# A nanobody against a plasmid stabilization system protein

The target was a plasmid stabilization system protein from Betaproteobacteria. All structures and outcomes here were predicted by computer, and none was tested experimentally.

Target sequence: MSQARFLEEAEAEFLKEVQYYAGVQASGAERFRTAIEEATARALVFPMAGLSYIARTRRVFVKGYPFFLVYRLETGGIVVFAVVHESRGPGYWLSRAR

Starting nanobody, numbered sequentially along the chain: QVQLQESGGGLVQAGGSLRLSCAASGSTGIIFLMGWYRQAPGKEREFVAAITSGGSTYYADSVKGRFTISRDNAKNTVYLQMNSLKPEDTAVYYCAVRESIFYSPAYWGQGTQVTVSS

The starting design lay across the target's N-terminus and helical surface. Binder L33, Y37, A96 and W108 surrounded target M1, while CDR3 residues I101 and F102 met target F6 and nearby helical residues. Binder F32 rested against target E37, T40 and A41, and CDR2 made hydrogen bonds to target E37 and E38.

Each step altered the baseline, meaning the best design up to that point.

## Step 1: Y58→D

The Y58→D variant was predicted to bind far more weakly than the starting design. The CDR2 tyrosine had covered target A41, R42, V45 and F46, and without it no reliable binding arrangement emerged. A short, charged aspartate was presumably a poor cover for this largely nonpolar patch.

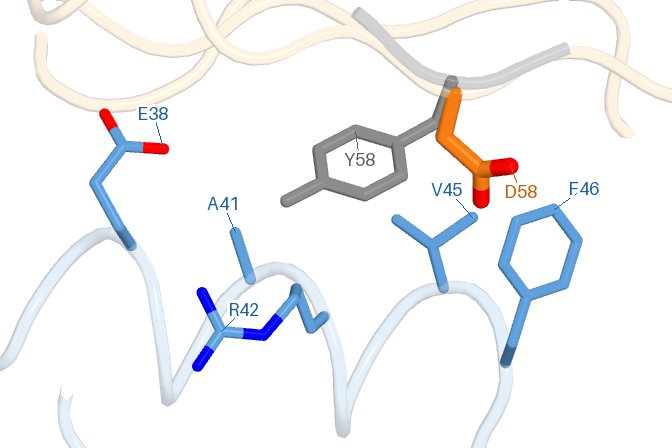
Y58→D laid onto the earlier design's pose near target A41, R42, V45 and F46, with the old side chain gray, the new one orange and target residues blue. These views use one predicted model apiece and draw its polar contacts as dashes; only those that persist from model to model count as bonds in the text.

## Step 2: R98→L/Y103→N

R98→L/Y103→N was expected to strengthen the complex greatly. In CDR3, R98 had hydrogen-bonded to the backbone of target M1 and S2, whereas leucine lay against M1 and Q3. Y103 had only grazed target E11, but asparagine settled against R5, bonded to the F6 backbone and paired backbone to backbone with A4.

Nonpolar packing and pairing with the target's strand could both have helped. The variant became the baseline.

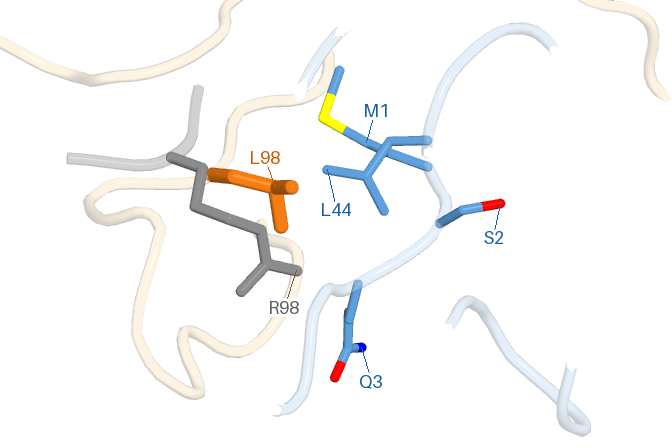
R98→L beside target M1, S2, Q3 and L44.

## Step 3: S53→R

With S53→R, predicted binding was enhanced. The CDR2 serine's hydrogen bond to target E37 became a salt bridge, which apparently outweighed the nearby positive charge of target R33. This change was carried forward.

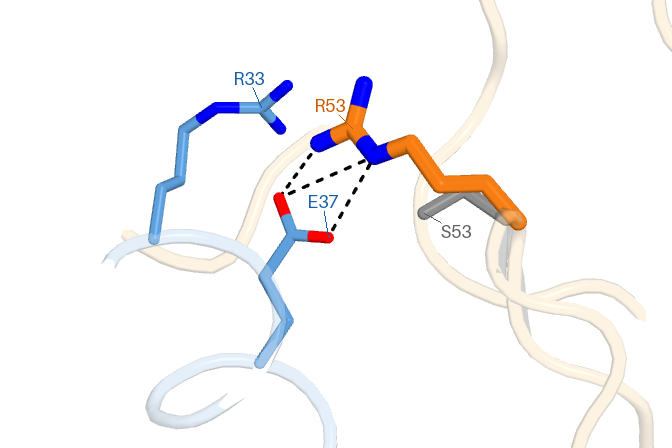
S53→R with target R33 and E37.

## Step 4: L98→A

L98→A was a loss for predicted binding. Alanine scarcely reached target M1 and gave up Q3, and binder N103 lost its hold on target A4, R5 and F6. New contacts from binder L33, Y58 and S104 did not compensate, so leucine stayed.

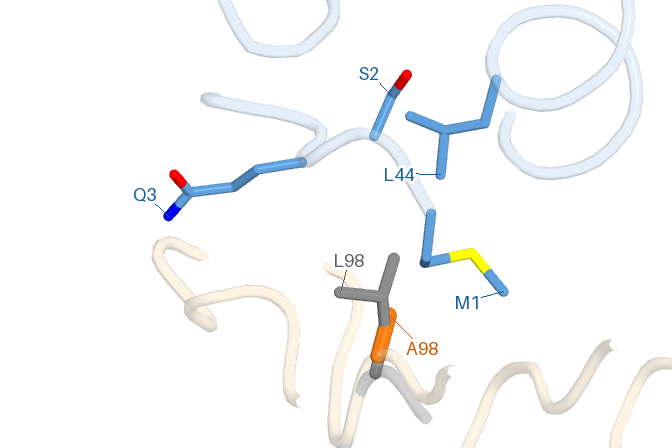
L98→A near target M1, S2, Q3 and L44.

## Step 5: G54→S/A96→S/F102→W

The G54→S/A96→S/F102→W variant was predicted to bind more strongly than the baseline. In CDR2, S54 hydrogen-bonded to target E38, which glycine had only brushed. In CDR3, S96 stayed against target M1 and added a bond to its backbone, while W102 set a larger ring against the same target F6, E11 and F14. Binder Y58 lost touch with target A41.

The gain could not be assigned to any one change, and all three entered the baseline.

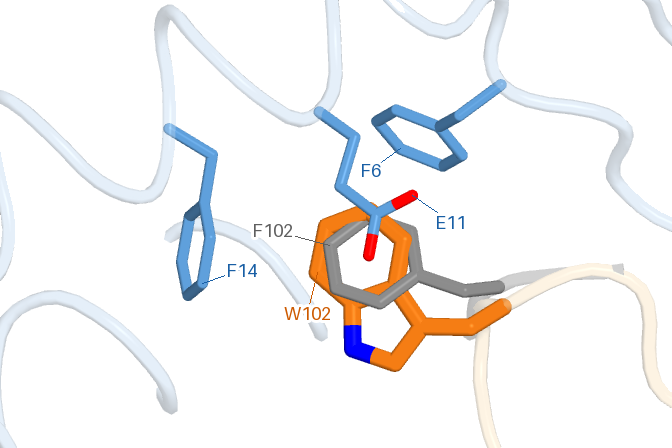
F102→W against target F6, E11 and F14.

## Step 6: G35→F

G35→F was expected to weaken the complex severely. This CDR1 glycine had sat at the edge of target M1. Phenylalanine only skimmed target V45, and binder L33 and S96 lost their packing against M1. The ring probably crowded the space that held the methionine, and glycine was retained.

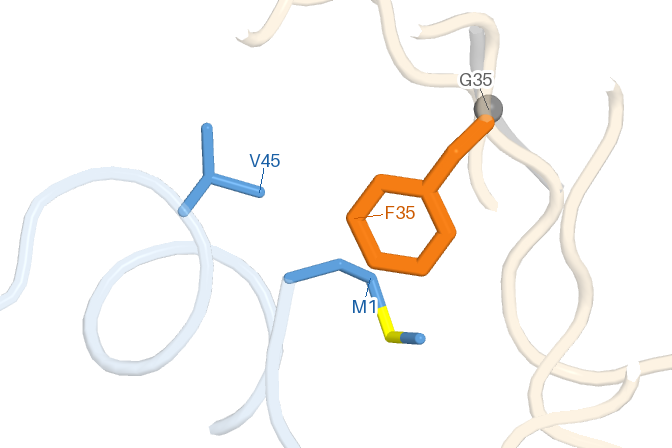
G35→F near target M1 and V45.

## Step 7: S54→H

With S54→H, computed binding appeared essentially unaffected. Histidine traded the hydrogen bond to target E38 for one to E37 and leaned against T34 and E38. Elsewhere, binder F32 lost target T40 and L44, and N103 lost its pairing with target A4. Gains and losses may have cancelled, and the baseline kept serine.

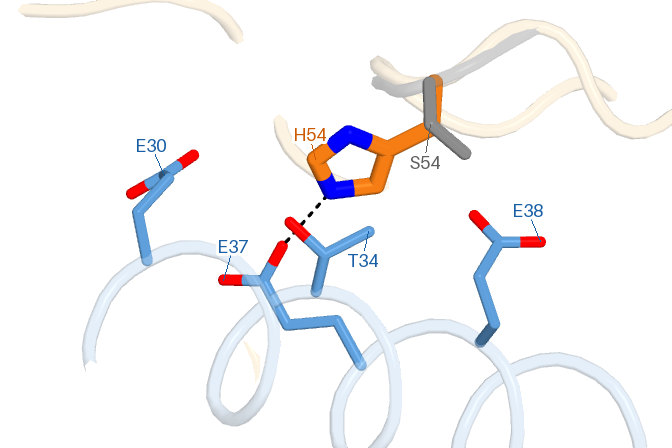
S54→H among target E30, T34, E37 and E38.

## Step 8: S104→L

S104→L was a loss for modelled binding and was dropped. Both residues made only glancing contact with target Q3 from this CDR3 position, so the contacts did not explain the result.

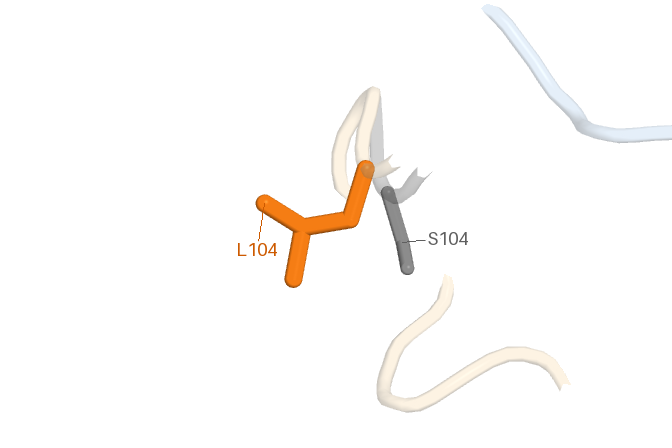
S104→L, with no target residue close enough to be drawn.

## Step 9: S54→G/W102→F/P105→R

The S54→G/W102→F/P105→R variant was predicted to bind more weakly than the baseline. Glycine gave up the hydrogen bond to target E38. F102 kept the tryptophan's partners and added a backbone bond with target F6, while R105, like proline, hardly met target Q3.

Binder R53 gained a salt bridge to target E30, but binder F32, F47 and N103 lost contact with target A41, F46 and A4, respectively. Two of these changes reversed parts of step 5, though the accompanying arginine left the cause uncertain. None was kept.

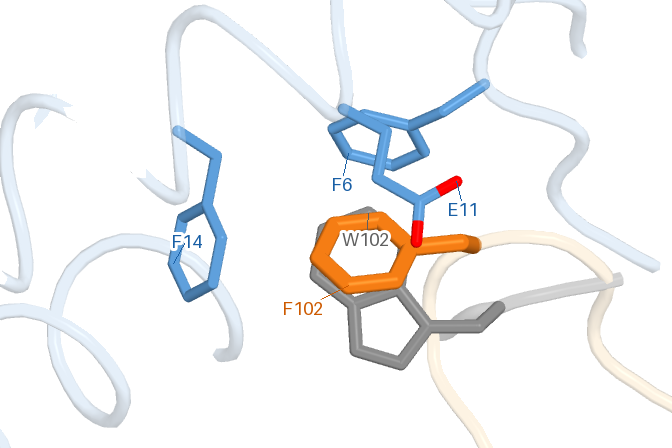
W102→F with target F6, E11 and F14.

## Step 10: R53→S/S96→R/S104→N

R53→S/S96→R/S104→N was expected to weaken the complex greatly and was set aside. Serine surrendered the salt bridge to target E37, which step 3 suggested was useful. R96 kept the serine's contacts with target M1, but binder L98 and A106 lost theirs, perhaps displaced by its bulk. N104 remained marginal to target Q3, and binder N103 no longer paired with target A4.

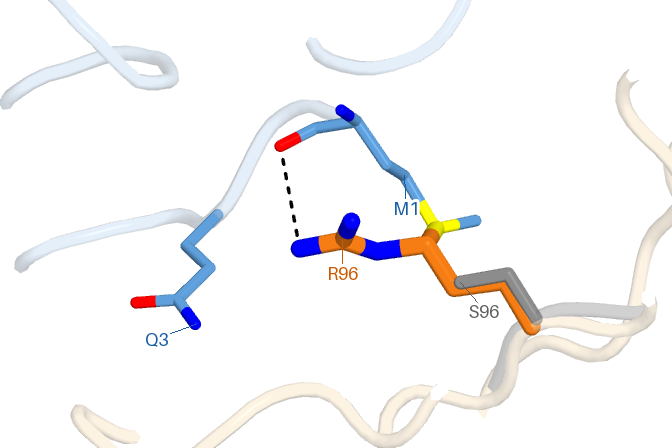
S96→R beside target M1 and Q3.

## Step 11: Y58→H/L98→I/P105→N

With Y58→H/L98→I/P105→N, predicted binding was sharply diminished. Histidine retained target R42 but lost V45 and F46. Isoleucine kept target M1 while exchanging Q3 for L44, and N105 stayed at the fringe of Q3. As in step 1, uncovering the nonpolar patch was a plausible cause, though it was not isolated here. The baseline stood.

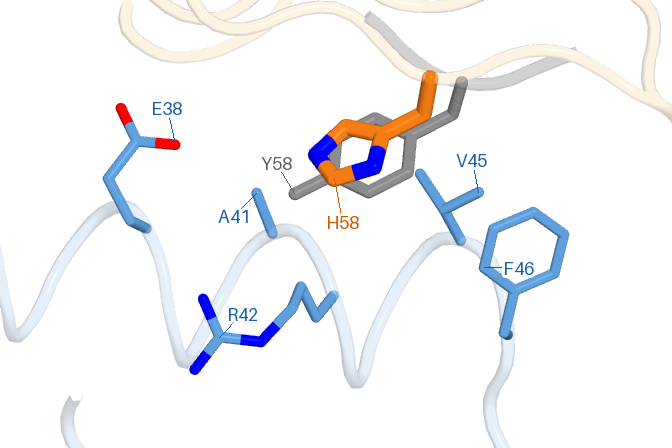
Y58→H near target R42, V45 and F46.

## Step 12: L33→E/I101→S

L33→E/I101→S was a large loss for predicted binding, and the variant could not be placed reliably on the target. Binder L33 had touched target M1, and I101 had lain against target F6, E37 and T40. A charge beside the methionine and a small polar residue in place of isoleucine could each have been costly. Neither was adopted.

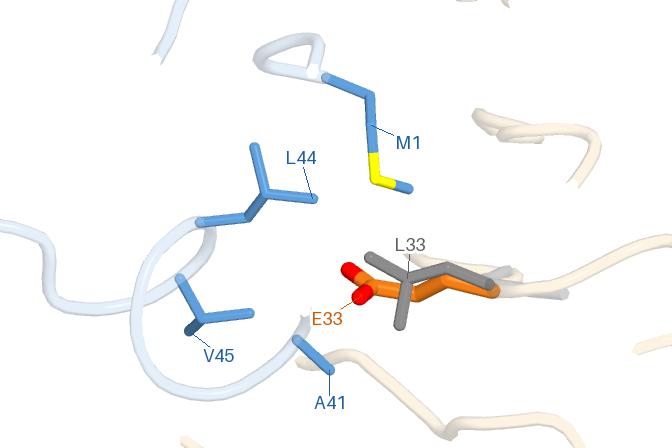
L33→E laid onto the earlier design's pose near target M1, A41, L44 and V45.

## Step 13: F32→W/L33→V

The F32→W/L33→V variant was predicted to bind far more weakly and was discarded. In CDR1, tryptophan met the same target E37, T40, A41 and L44 as phenylalanine, and valine still touched target M1. The unchanged partners offered no explanation, although a larger ring or a shorter, branched side chain may have fitted less well.

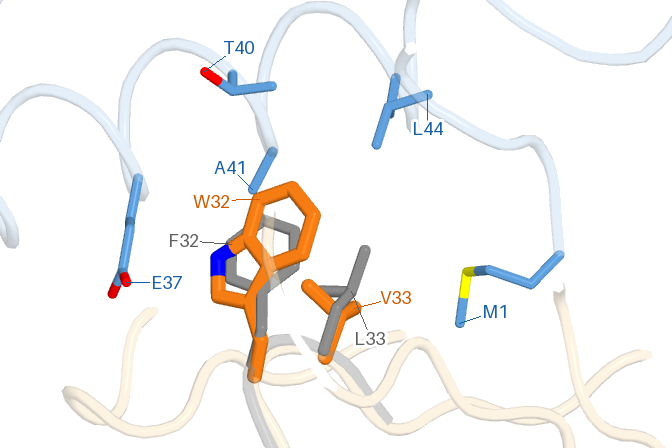
F32→W/L33→V with target M1, E37, T40, A41 and L44.

## Step 14: S54→M

S54→M was expected to leave the strength of the complex about the same. Methionine lost the hydrogen bond to target E38 and rested on T34, while binder R53 gained a salt bridge to target E30 and a hydrogen bond to T34. Together with step 7, this suggested that the serine's bond was replaceable. Serine nevertheless remained in the baseline.

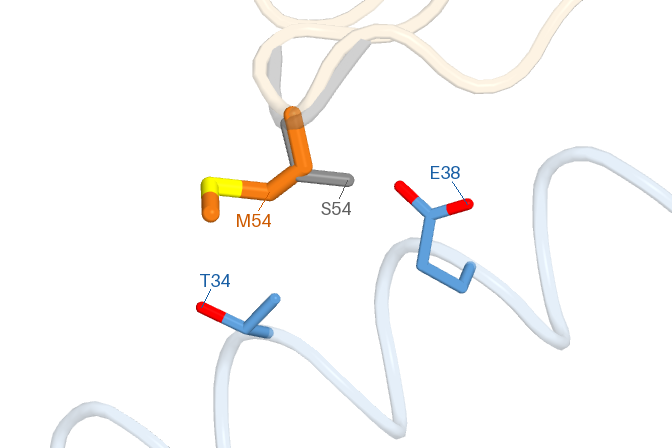
S54→M beside target T34 and E38.

## Step 15: I101→Y/N103→D

With I101→Y/N103→D, modelled binding was diminished. Tyrosine left target F6 and T40 for F14, R33 and I36, keeping only E37. Aspartate preserved the backbone pairing with target A4 but lost contact with R5, despite their opposite charges. Binder W102 gained target L15, while F32 lost target L44. The larger ring may have shifted the loop, and both changes were dropped.

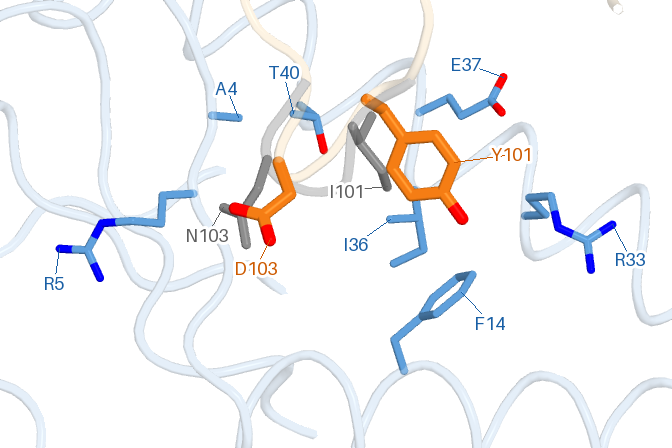
I101→Y/N103→D with target A4, R5, F14, R33, I36 and E37.

## Step 16: L98→A

L98→A, now made on the later baseline, was again a loss for predicted binding. Alanine lost target Q3 and almost all contact with M1, while binder L33 picked up target A41. This time binder N103 kept its contacts, which pointed to the leucine's own packing as the likely reason to retain it.

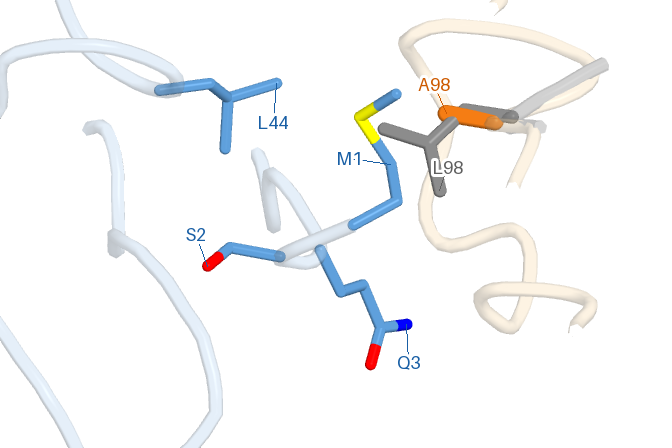
L98→A with target M1, S2, Q3 and L44.

## Step 17: F32→W/L33→I/I101→S

The F32→W/L33→I/I101→S variant was predicted to bind far more weakly than the baseline. W32 kept the phenylalanine's partners, and I33 added target A41 to M1. S101 hydrogen-bonded to target E37 but lost F6 and T40, and binder L98 moved from target Q3 to S2.

Like tyrosine in step 15, serine left target F6 without its isoleucine partner. That may have mattered, but F32→W had also featured in a large predicted loss. All three changes were rejected.

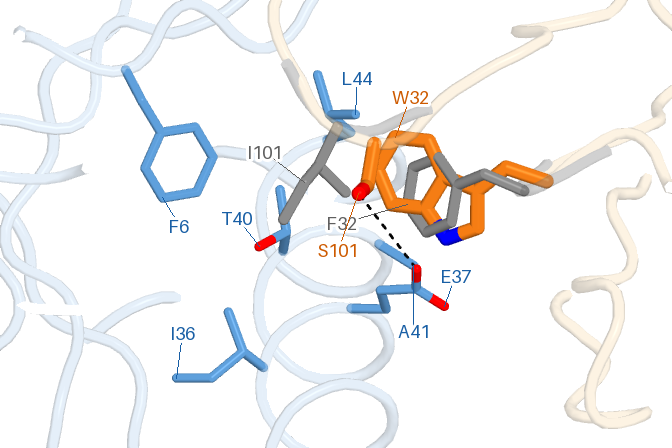
F32→W and I101→S near target F6, E37, T40, A41 and L44.

## Step 18: L33→K/G35→L/P105→D

L33→K/G35→L/P105→D was expected to weaken the complex severely, and no dependable pose was found. Binder L33 and G35 had bordered target M1, and P105 had lightly touched target Q3. Added charge and bulk around the methionine probably spoiled the fit, in keeping with steps 6 and 12. The baseline was unchanged.

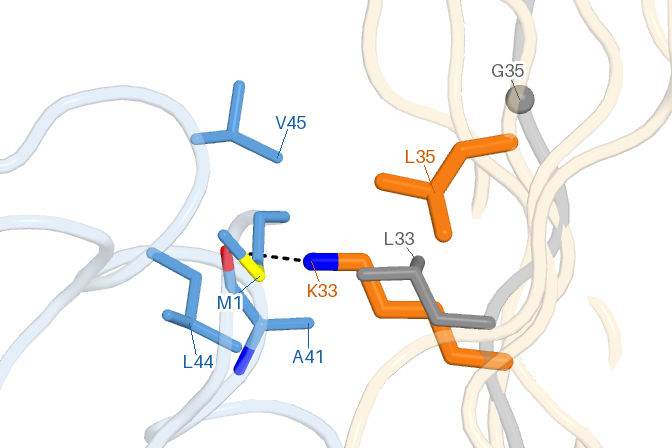
L33→K and G35→L laid near target M1, A41, L44 and V45.

## The final design

The best design was the baseline from step 5, carrying S53→R/G54→S/A96→S/R98→L/F102→W/Y103→N. It was predicted to bind far better than the starting design, with a confidently modelled interface.

Final sequence: QVQLQESGGGLVQAGGSLRLSCAASGSTGIIFLMGWYRQAPGKEREFVAAITRSGSTYYADSVKGRFTISRDNAKNTVYLQMNSLKPEDTAVYYCSVLESIWNSPAYWGQGTQVTVSS

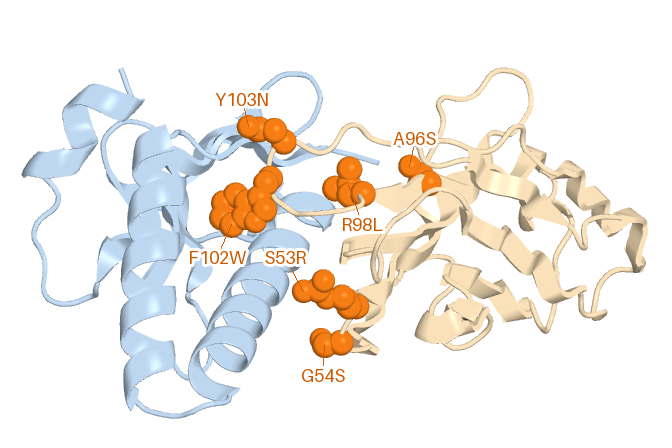
The whole final complex, with the target pale blue, the binder pale orange and side chains that differ from the start as orange spheres.

## What this target wants from a binder

The predictions favored a snug, mostly nonpolar enclosure for target M1, formed by binder L33, Y37, S96, L98, A106 and W108. Leucine at 98 and glycine at 35 were each supported by single changes. Next to this enclosure, the favored design paired binder N103 with the target's strand and set I101 and an aromatic residue at 102 against target F6.

Along the helical face, the predictions favored binder F32 against target T40, A41 and L44, the large ring of Y58 over target V45 and F46, and a positive charge at 53 facing target E37. Binder T52, S54 and S56 supplied hydrogen bonds to target E38, although position 54 accepted histidine or methionine about equally well.

The predictions argued directly against aspartate at binder position 58, alanine at 98, phenylalanine at 35 and leucine at 104. Charge at 33, tryptophan at 32, arginine at 96 and replacements for I101 or P105 also accompanied weaker predicted binding, but only in combinations, so those warnings were less certain.